Q: How can a small binder cover a patch of greasy side chains while also satisfying the polar groups and exposed loop backbone around it? That is the problem posed by this site on a NUDIX hydrolase from Bacteroidota.

The target sequence is: MNLSQIVNQYSDKYLPHLSADIVIFGYKNDALHCLLLQFGDRWFLPGGHIEKNEDVGNAAERIVEARTSLQRKFLHFFNVFGNGERSFSEDFKRIFQAKGLEIDQNHPMLDRYVTLGYIALVEMDSVTPKVGSFDDDISWHPVNDLPAMVGDHEQILRNAQEYLVGLNEFSPVGHHLLPEYFTMPQLHKLNQTITGRDLDRSRFQKKMLALDIYKRHDEITTSVRGRNPYLYSYDGKDTLERR

The starting minibinder is: MDEIFDALKNPKALDEYLKKIDNDEAYGSDNDPFKAFKELLKKYKDNGGSEEDLQDILYFIFFFVMFEQ

Co-folded model of the target and the binder:
Amino acid sequence: MNLSQIVNQYSDKYLPHLSADIVIFGYKNDALHCLLLQFGDRWFLPGGHIEKNEDVGNAAERIVEARTSLQRKFLHFFNVFGNGERSFSEDFKRIFQAKGLEIDQNHPMLDRYVTLGYIALVEMDSVTPKVGSFDDDISWHPVNDLPAMVGDHEQILRNAQEYLVGLNEFSPVGHHLLPEYFTMPQLHKLNQTITGRDLDRSRFQKKMLALDIYKRHDEITTSVRGRNPYLYSYDGKDTLERR
Amino acid sequence: MDEIFDALKNPKALDEYLKKIDNDEAYGSDNDPFKAFKELLKKYKDNGGSEEDLQDILYFIFFFVMFEQ
Repeated sequence: MNLSQIVNQYSDKYLPHLSADIVIFGYKNDALHCLLLQFGDRWFLPGGHIEKNEDVGNAAERIVEARTSLQRKFLHFFNVFGNGERSFSEDFKRIFQAKGLEIDQNHPMLDRYVTLGYIALVEMDSVTPKVGSFDDDISWHPVNDLPAMVGDHEQILRNAQEYLVGLNEFSPVGHHLLPEYFTMPQLHKLNQTITGRDLDRSRFQKKMLALDIYKRHDEITTSVRGRNPYLYSYDGKDTLERR
Repeated sequence: MDEIFDALKNPKALDEYLKKIDNDEAYGSDNDPFKAFKELLKKYKDNGGSEEDLQDILYFIFFFVMFEQ
């Protein structure tokens, strides 16, 4: 079986020239991180094809689950990337040349892809990153200290960062980056990190509590004298023990 | 991946790599891209390391790095 026959078997499953790329954000040490894959000396967003009978949102969920083992995490479409000269050929030429191999630049499989950009928000410590068959590595990178990325993947990541600021302002989603139980100081610091702005702590807390989307847990487990902040969780729906 | 690249440049390394992966039970189902990759490597060996077969392998790697899980 030659390459064309192999690719045809796989490409019969997929929407042609269309993919999804996922900016998977985590939060640690007061900084946003992004989960990236490595091949050679270049880094990539998690991504892949969309199957012919697969809803595009389901493809994005599948891609996230494949790399994180997490299901049903926050996932949001934010943009399409399809510049008319979009290509990865020069990046792969350099990667293979560094290994002493030359790839022919004129192969028809190098045709342009258009990609659907998604944002995923995960608790960074809940992820065990999964390397694929051909990846050299997978790891978290601070968004303020990114490695060399292929093609337009850094631009996709920067667009996702900008989109997240607006999204979180209109529909607060930042708690998806925190543990299930968190404090208002933790949420405040996270929102300052996302926006890059100083936020008044008292005004911020009033705004968040007025949304009525967080459940307060009255048990404060410290035996030490003094006041500790309350724990909160996201209360999408509380049906436990209700009549 | 360095082991794969060494195999592509050295016939002795290619033989050793193919023997190694022939006995690996982690080699999966019919839809496993690694099964297809193994077939390309065997063809490359059987044809004496032809440039055409090498290019097929490099494009397979490129395709699956960019567009498969």

A: Every structure and change in binding discussed here is computed, and none is measured. Mutations are always in the binder, and the partners they touch belong to the target. Each trial is compared with the parent, the best design so far.

Q: What do F62Y, M66Y and E68R do?

A: Binder Phe62 and Met66 share target Phe88 and Phe92, and Glu68 hydrogen-bonds to Tyr14. Predicted binding is reduced. Tyr66 gains a hydrogen bond to Arg86 but leaves Phe44 and Val150, while Arg68 sits near target Arg62. Lost packing and charge repulsion may both contribute.

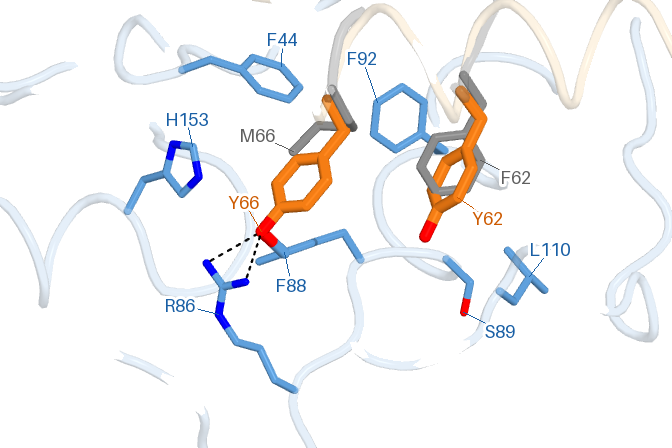
F62Y and M66Y near target Arg86, Phe88 and Phe92, with old side chains gray, new ones orange and target residues blue. In every panel, a dashed line is a polar contact in that particular model; only those that persist from model to model count as bonds in the text.

Q: What about D56E, Y59A and F67Y?

A: In binder helix 4, Asp56 touches Leu3, Tyr59 bonds to the backbone of Asp104 and His107, and Phe67 meets His49 and Tyr113. Predicted binding is improved, and all three carry forward. Glu56 hydrogen-bonds to His107, Ala59 nestles against His107 and Met109, and Tyr67 adds Ser19 while keeping its backbone bonding to His49. Longer reach at 56 and 67 may help, though no mutation is isolated.

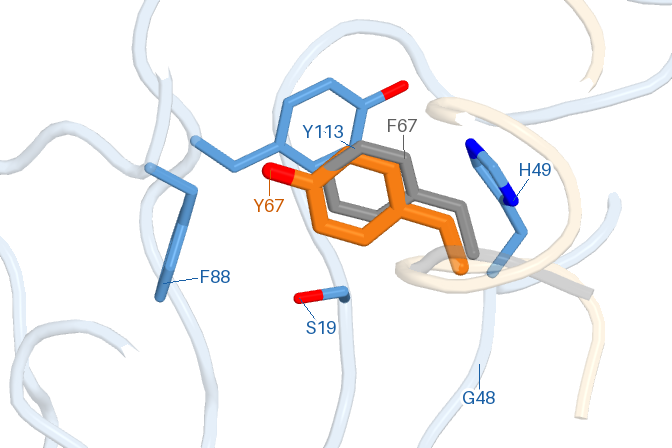
F67Y with target Ser19, His49 and Tyr113.

Q: And D32S with F63N?

A: In this parent, Asp32 forms a salt bridge with Lys13, and Phe63 touches Tyr10, Ser11, Tyr14, His49 and Met109. The pair is predicted to be helpful and joins the parent. Ser32 has no steady partner and Asn63 keeps only Met109, but binder Ile61, Tyr67 and Glu68 gain contacts. Removing the ring perhaps lets its neighbours settle.

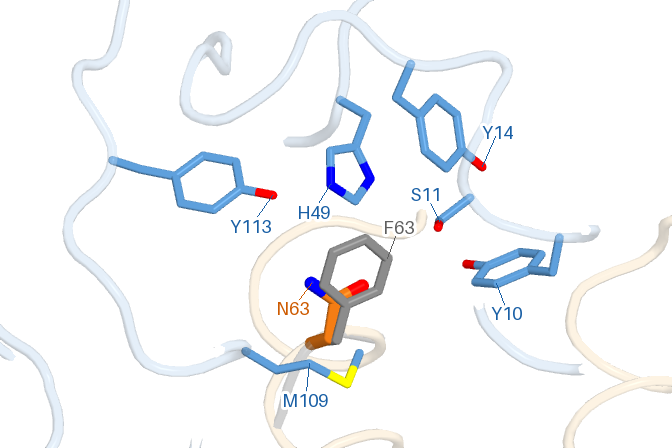
F63N with target Tyr10, Tyr14, His49 and Met109.

Q: How do L40Y and F62L fare?

A: Leu40, in helix 3, rests on Leu3 and Val7; Phe62 meets Phe88, Phe92, Met109 and Leu110. Predicted binding is greatly reduced. Tyr40 adds a bond to the Val7 backbone, while Leu62 trades Phe88 and Met109 for other hydrophobic partners. Binder Phe60, Ile61 and Val65 lose contacts, suggesting a poorer fit along helix 4.

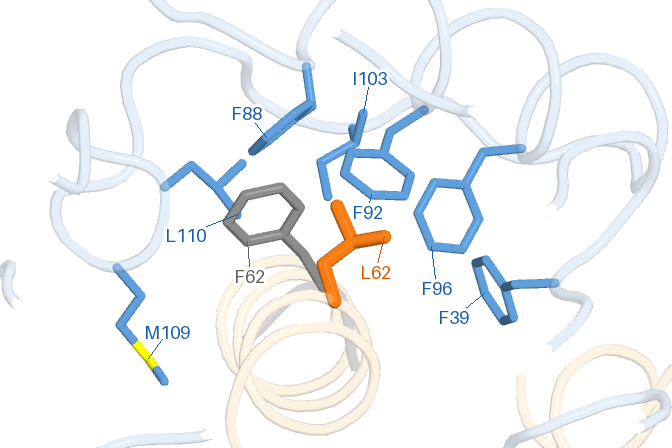
F62L among target Phe88, Phe92, Phe96 and Leu110.

Q: What happens with F5N, K9R and Y67N?

A: In helix 1, Phe5 lies against Phe39, Phe96, Lys99 and Leu101, and Lys9 bonds to the Lys99 backbone. Tyr67 lies against His49 and Tyr113. The set is predicted to be very harmful. No reliable binding arrangement emerges, so new contacts are unknown; losing two aromatic rings is a plausible cause.

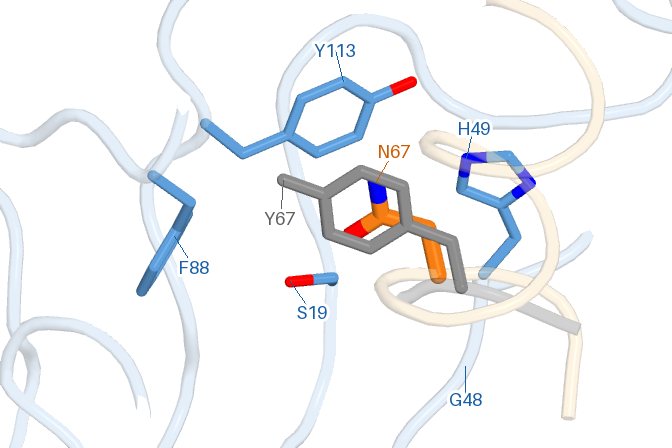
Y67N with target Ser19, His49 and Tyr113.

Q: And F5L, L8F and E68L?

A: Phe5 occupies that same hydrophobic patch, Leu8 grazes Leu101, and Glu68 hydrogen-bonds to Tyr10, Tyr14 and His49. Predicted binding is sharply reduced. The binder cannot be placed with confidence, so contacts cannot identify the cause.

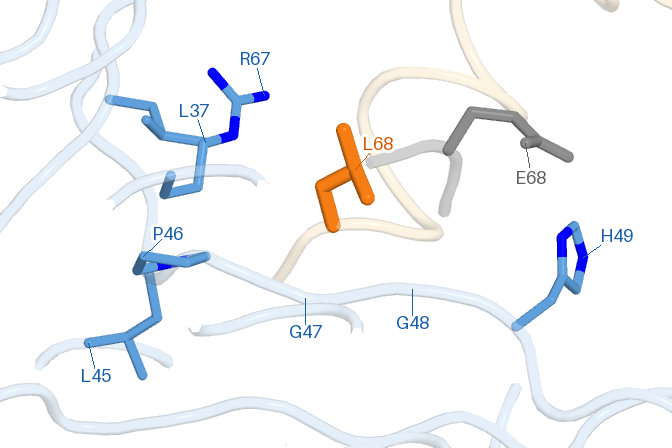
E68L, overlaid on the parent's pose, near target Gly48, His49 and Arg67.

Q: What do N31G, F34E and Q69D change?

A: Asn31 brushes Lys13, Phe34 touches Ser133, and Gln69 lies against Arg67. Here predicted binding is greatly reduced, again without a dependable pose. Added negative charge or a looser loop could be responsible, but both are guesses.

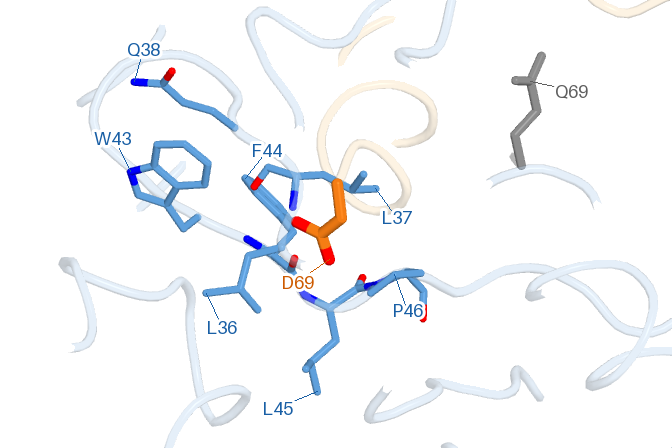
Q69D, overlaid on the parent's pose, near target Leu37, Trp43 and Phe44.

Q: What about F5L, F37L and L40M?

A: Phe5 reaches Phe39 and its neighbours, Phe37 touches Phe134, and Leu40 covers Leu3 and Val7. These mutations are predicted to be very harmful. Leu37 and Met40 keep those partners, but Leu5 loses Phe39, as does binder Ile61, and binder Asp2 approaches the like-charged Asp136. Shape apparently matters beyond greasiness.

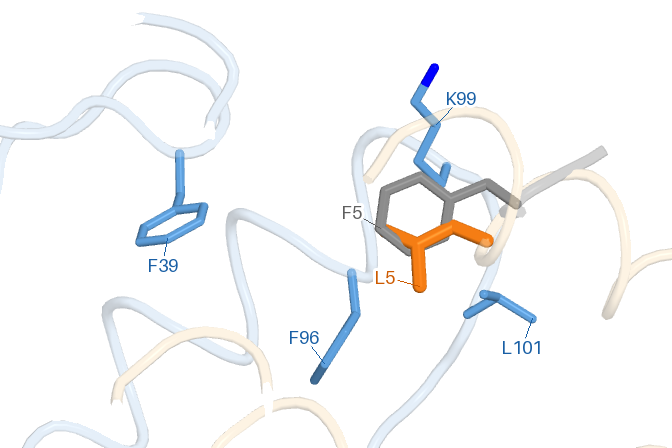
F5L with target Phe39, Phe96, Lys99 and Leu101.

Q: How does P33D with L58A compare?

A: Pro33 touches Tyr10, and Leu58 fits among Phe96, Leu101 and Ile103. Predicted binding is much reduced. Asp33 gains a salt bridge to Lys13 and a hydrogen bond to Tyr14, but Ala58 loses Leu101, and binder Val65 and Met66 leave Phe92. The polar gains probably cannot repay the disturbed packing.

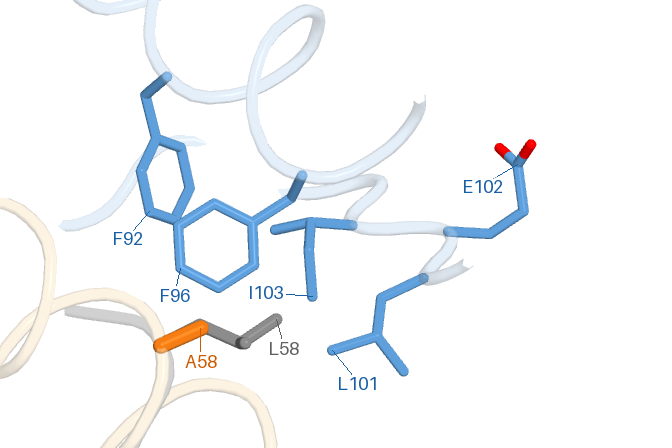
L58A with target Phe96, Leu101 and Ile103.

Q: And F37M, E68V and Q69T?

A: Phe37 meets Phe134, Glu68 bonds to Tyr10, Tyr14 and His49, and Gln69 touches Arg67. The combination is predicted to be very harmful. Met37 keeps Phe134, but Val68 moves to Phe88 and Val150, and Thr69 to Ser19, Arg86 and Tyr113. This rearranged tail may unseat helix 4, where Ile61, Phe62 and Phe64 lose contacts.

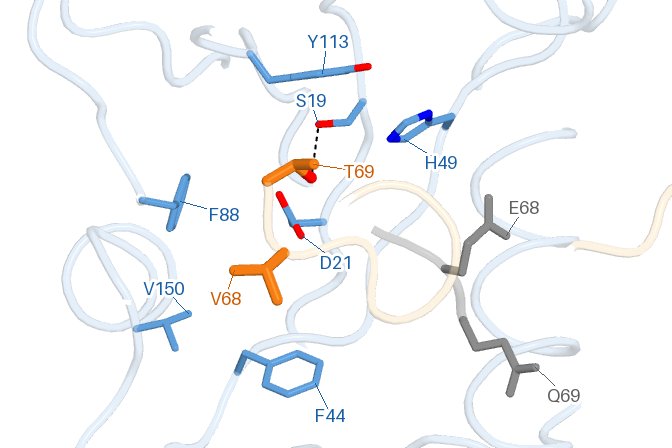
Q69T and E68V, with the parent overlaid on the new pose, near target Ser19, Phe88, Tyr113 and Val150.

Q: What follows from P33A, E39D and A59Y?

A: Pro33 touches Tyr10, Glu39 touches Ile6, and Ala59 meets His107 and Met109. Predicted binding is reduced. Ala33 keeps Tyr10, and Asp39 hardly reaches Ile6. Tyr59 regains its bond to the Asp104 backbone, but binder Phe62 and Asn63 lose Met109, so the restored ring may displace its neighbours.

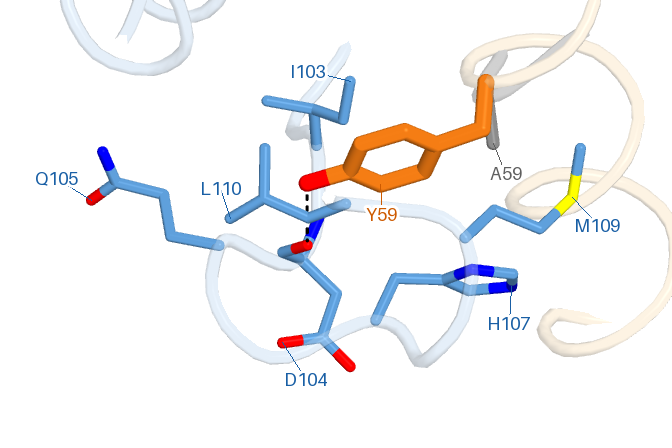
A59Y with target Asp104, His107 and Met109.

Q: What about F34E with E68G?

A: Phe34 rests on Ser133, and Glu68 bonds to Tyr10, Tyr14 and His49. Predicted binding is essentially unchanged, and the parent stays. Glu34 hydrogen-bonds to Ser133, Gly68 only skims Gly47 and Gly48, and binder Asn63 gains bonds to His49 and Tyr113. The new bonds may offset those lost. F34E alone thus seems an unlikely explanation for its earlier trial.

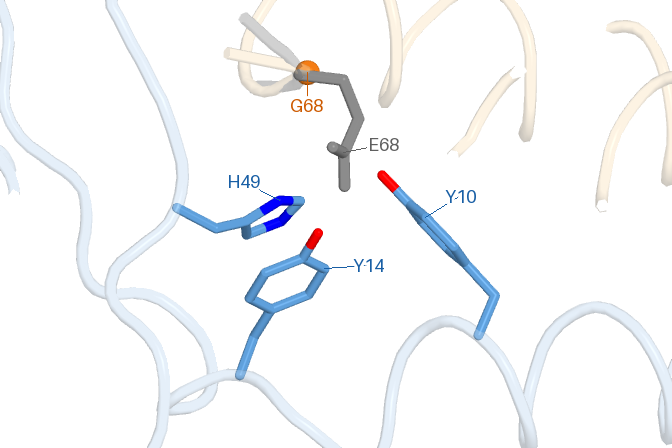
E68G with target Tyr10, Tyr14 and His49.

Q: And K9G with L40S?

A: Lys9 bonds to the Lys99 backbone and leans on Leu101; Leu40 covers Leu3 and Val7. Predicted binding is strongly reduced. Gly9 has no lasting contact, and Ser40 merely brushes Ile6. Both probably leave hydrophobic surface uncovered, and glycine may also weaken helix 1.

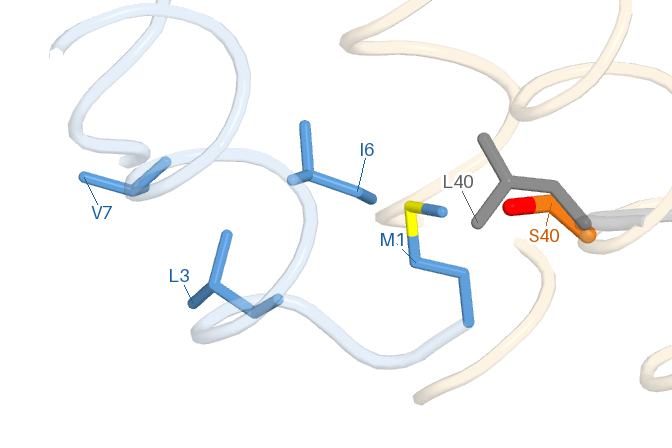
L40S with target Leu3, Ile6 and Val7.

Q: How do Q55R, F62Y and F64V fare?

A: Gln55 bonds to the backbone of Glu102 and Asp104, Phe62 sits by Phe88 and Phe92, and Phe64 touches Phe134. Together the mutations are predicted to be very harmful. Arg55 loses those bonds, Tyr62 trades Met109 for Phe96, and Val64 keeps Phe134. Glutamine's amide, which both donates and accepts hydrogen bonds, may suit that backbone better.

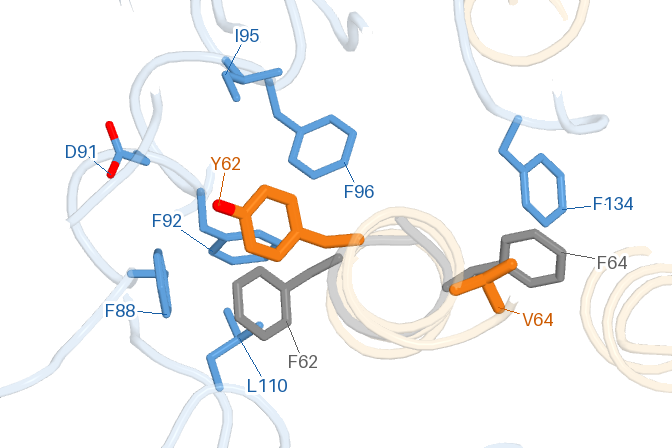
F62Y and F64V with target Phe88, Phe92, Phe96 and Phe134.

Q: What do D2W and L40F do?

A: Asp2 forms a salt bridge with Lys99, and Leu40 contacts Leu3 and Val7. Predicted binding is greatly reduced, with no trustworthy placement. Tryptophan cannot make that salt bridge, and either new ring might fit poorly.

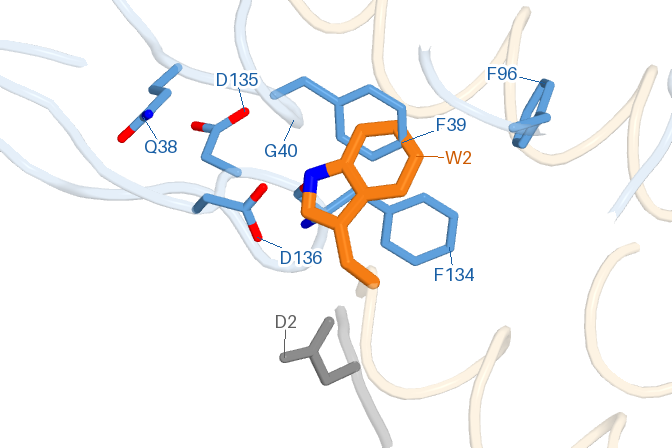
D2W, overlaid on the parent's pose, near target Phe39, Phe134 and Asp136.

Q: And M1F, K9L and D53V?

A: Met1 spans Phe39 and Phe134, Lys9 bonds to the Lys99 backbone, and Asp53 touches Leu3. This set is predicted to be very harmful. Phe1 keeps only Phe39, Leu9 touches Leu101 without the hydrogen bond, and Val53 scarcely reaches Leu3. Binder Ile61 and Val65 also leave Phe134, so uncovering that ring may contribute.

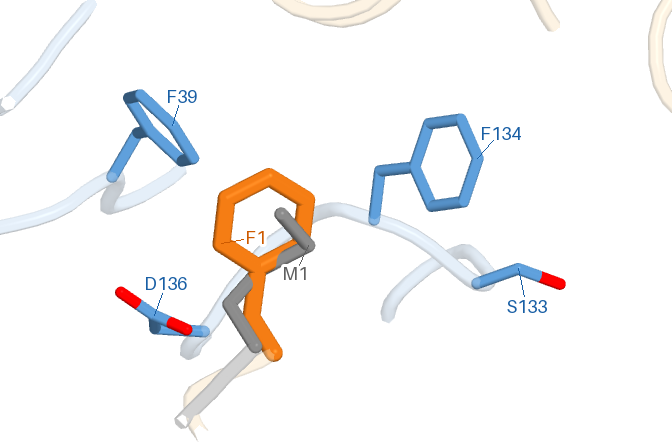
M1F with target Phe39 and Phe134.

Q: What about L8M, D53E and V65L?

A: Leu8 grazes Leu101, Asp53 touches Leu3, and Val65 fits among Phe39, Phe44, Phe92 and Phe134. Predicted binding is sharply reduced. Met8 settles against Leu101 and Glu53 keeps Leu3, but Leu65 retains only Phe134. Leucine may be too long for this aromatic hollow.

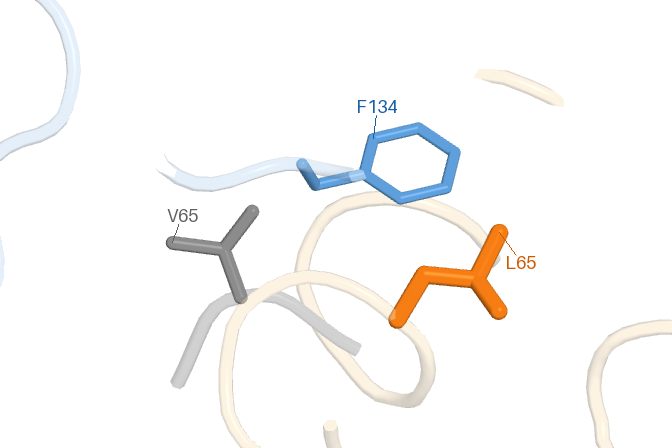
V65L, with the parent overlaid on the new pose, beside target Phe134.

Q: What happens with F5T and Q55K?

A: Phe5 contacts Phe39, Phe96, Lys99 and Leu101, while Gln55 bonds to the backbone of Glu102 and Asp104. Predicted binding is reduced. Thr5 keeps only Leu101, Lys55 keeps only Ile103, and binder Asp2 loses its salt bridge. Lost packing and polar bonding probably share the blame.

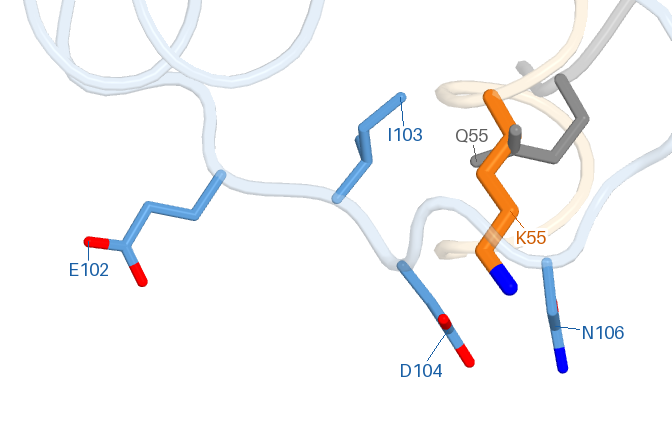
Q55K with target Glu102, Ile103 and Asp104.

Q: Which design comes out best overall?

A: The one carrying D32S, D56E, Y59A, F63N and F67Y. Its predicted binding is improved over the start, and its interface is modelled with confidence.

Its sequence is: MDEIFDALKNPKALDEYLKKIDNDEAYGSDNSPFKAFKELLKKYKDNGGSEEDLQEILAFIFNFVMYEQ

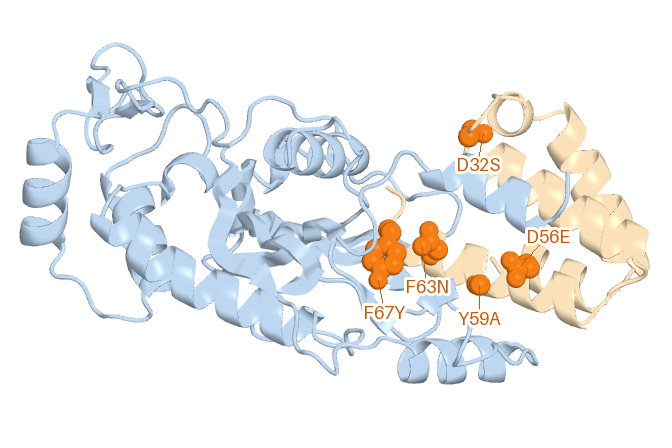
The final complex, with the target pale blue, the binder pale orange and side chains that differ from the start as orange spheres.

Q: What does this target want from a binder?

A: The predictions favor a closely fitted hydrophobic face on helix 4, with binder Leu58, Ile61, Phe62, Val65 and Met66 against the target's phenylalanine cluster. On the flanks, they favor an aromatic ring at binder position 5 and leucine at 40, with binder Met1, Phe37 and Phe64 covering target Phe134.

Around that core, they favor binder Lys9 and Gln55 bonding to target backbone, and Asp2 pairing with target Lys99. Binder Glu56, a small Ala59 and Tyr67 are favored as a group, as are the small polar Ser32 and Asn63. Positions 34 and 68 tolerate at least one joint change.

The predictions argue against shrinking binder residues 5 or 58, enlarging 65, replacing Leu40 or Phe62, putting a positive charge at 55, or giving up core packing for new polar bonds. Because every trial combines mutations, each single-position preference remains an inference, best supported where several variants agree, as at 5, 9, 40 and 62.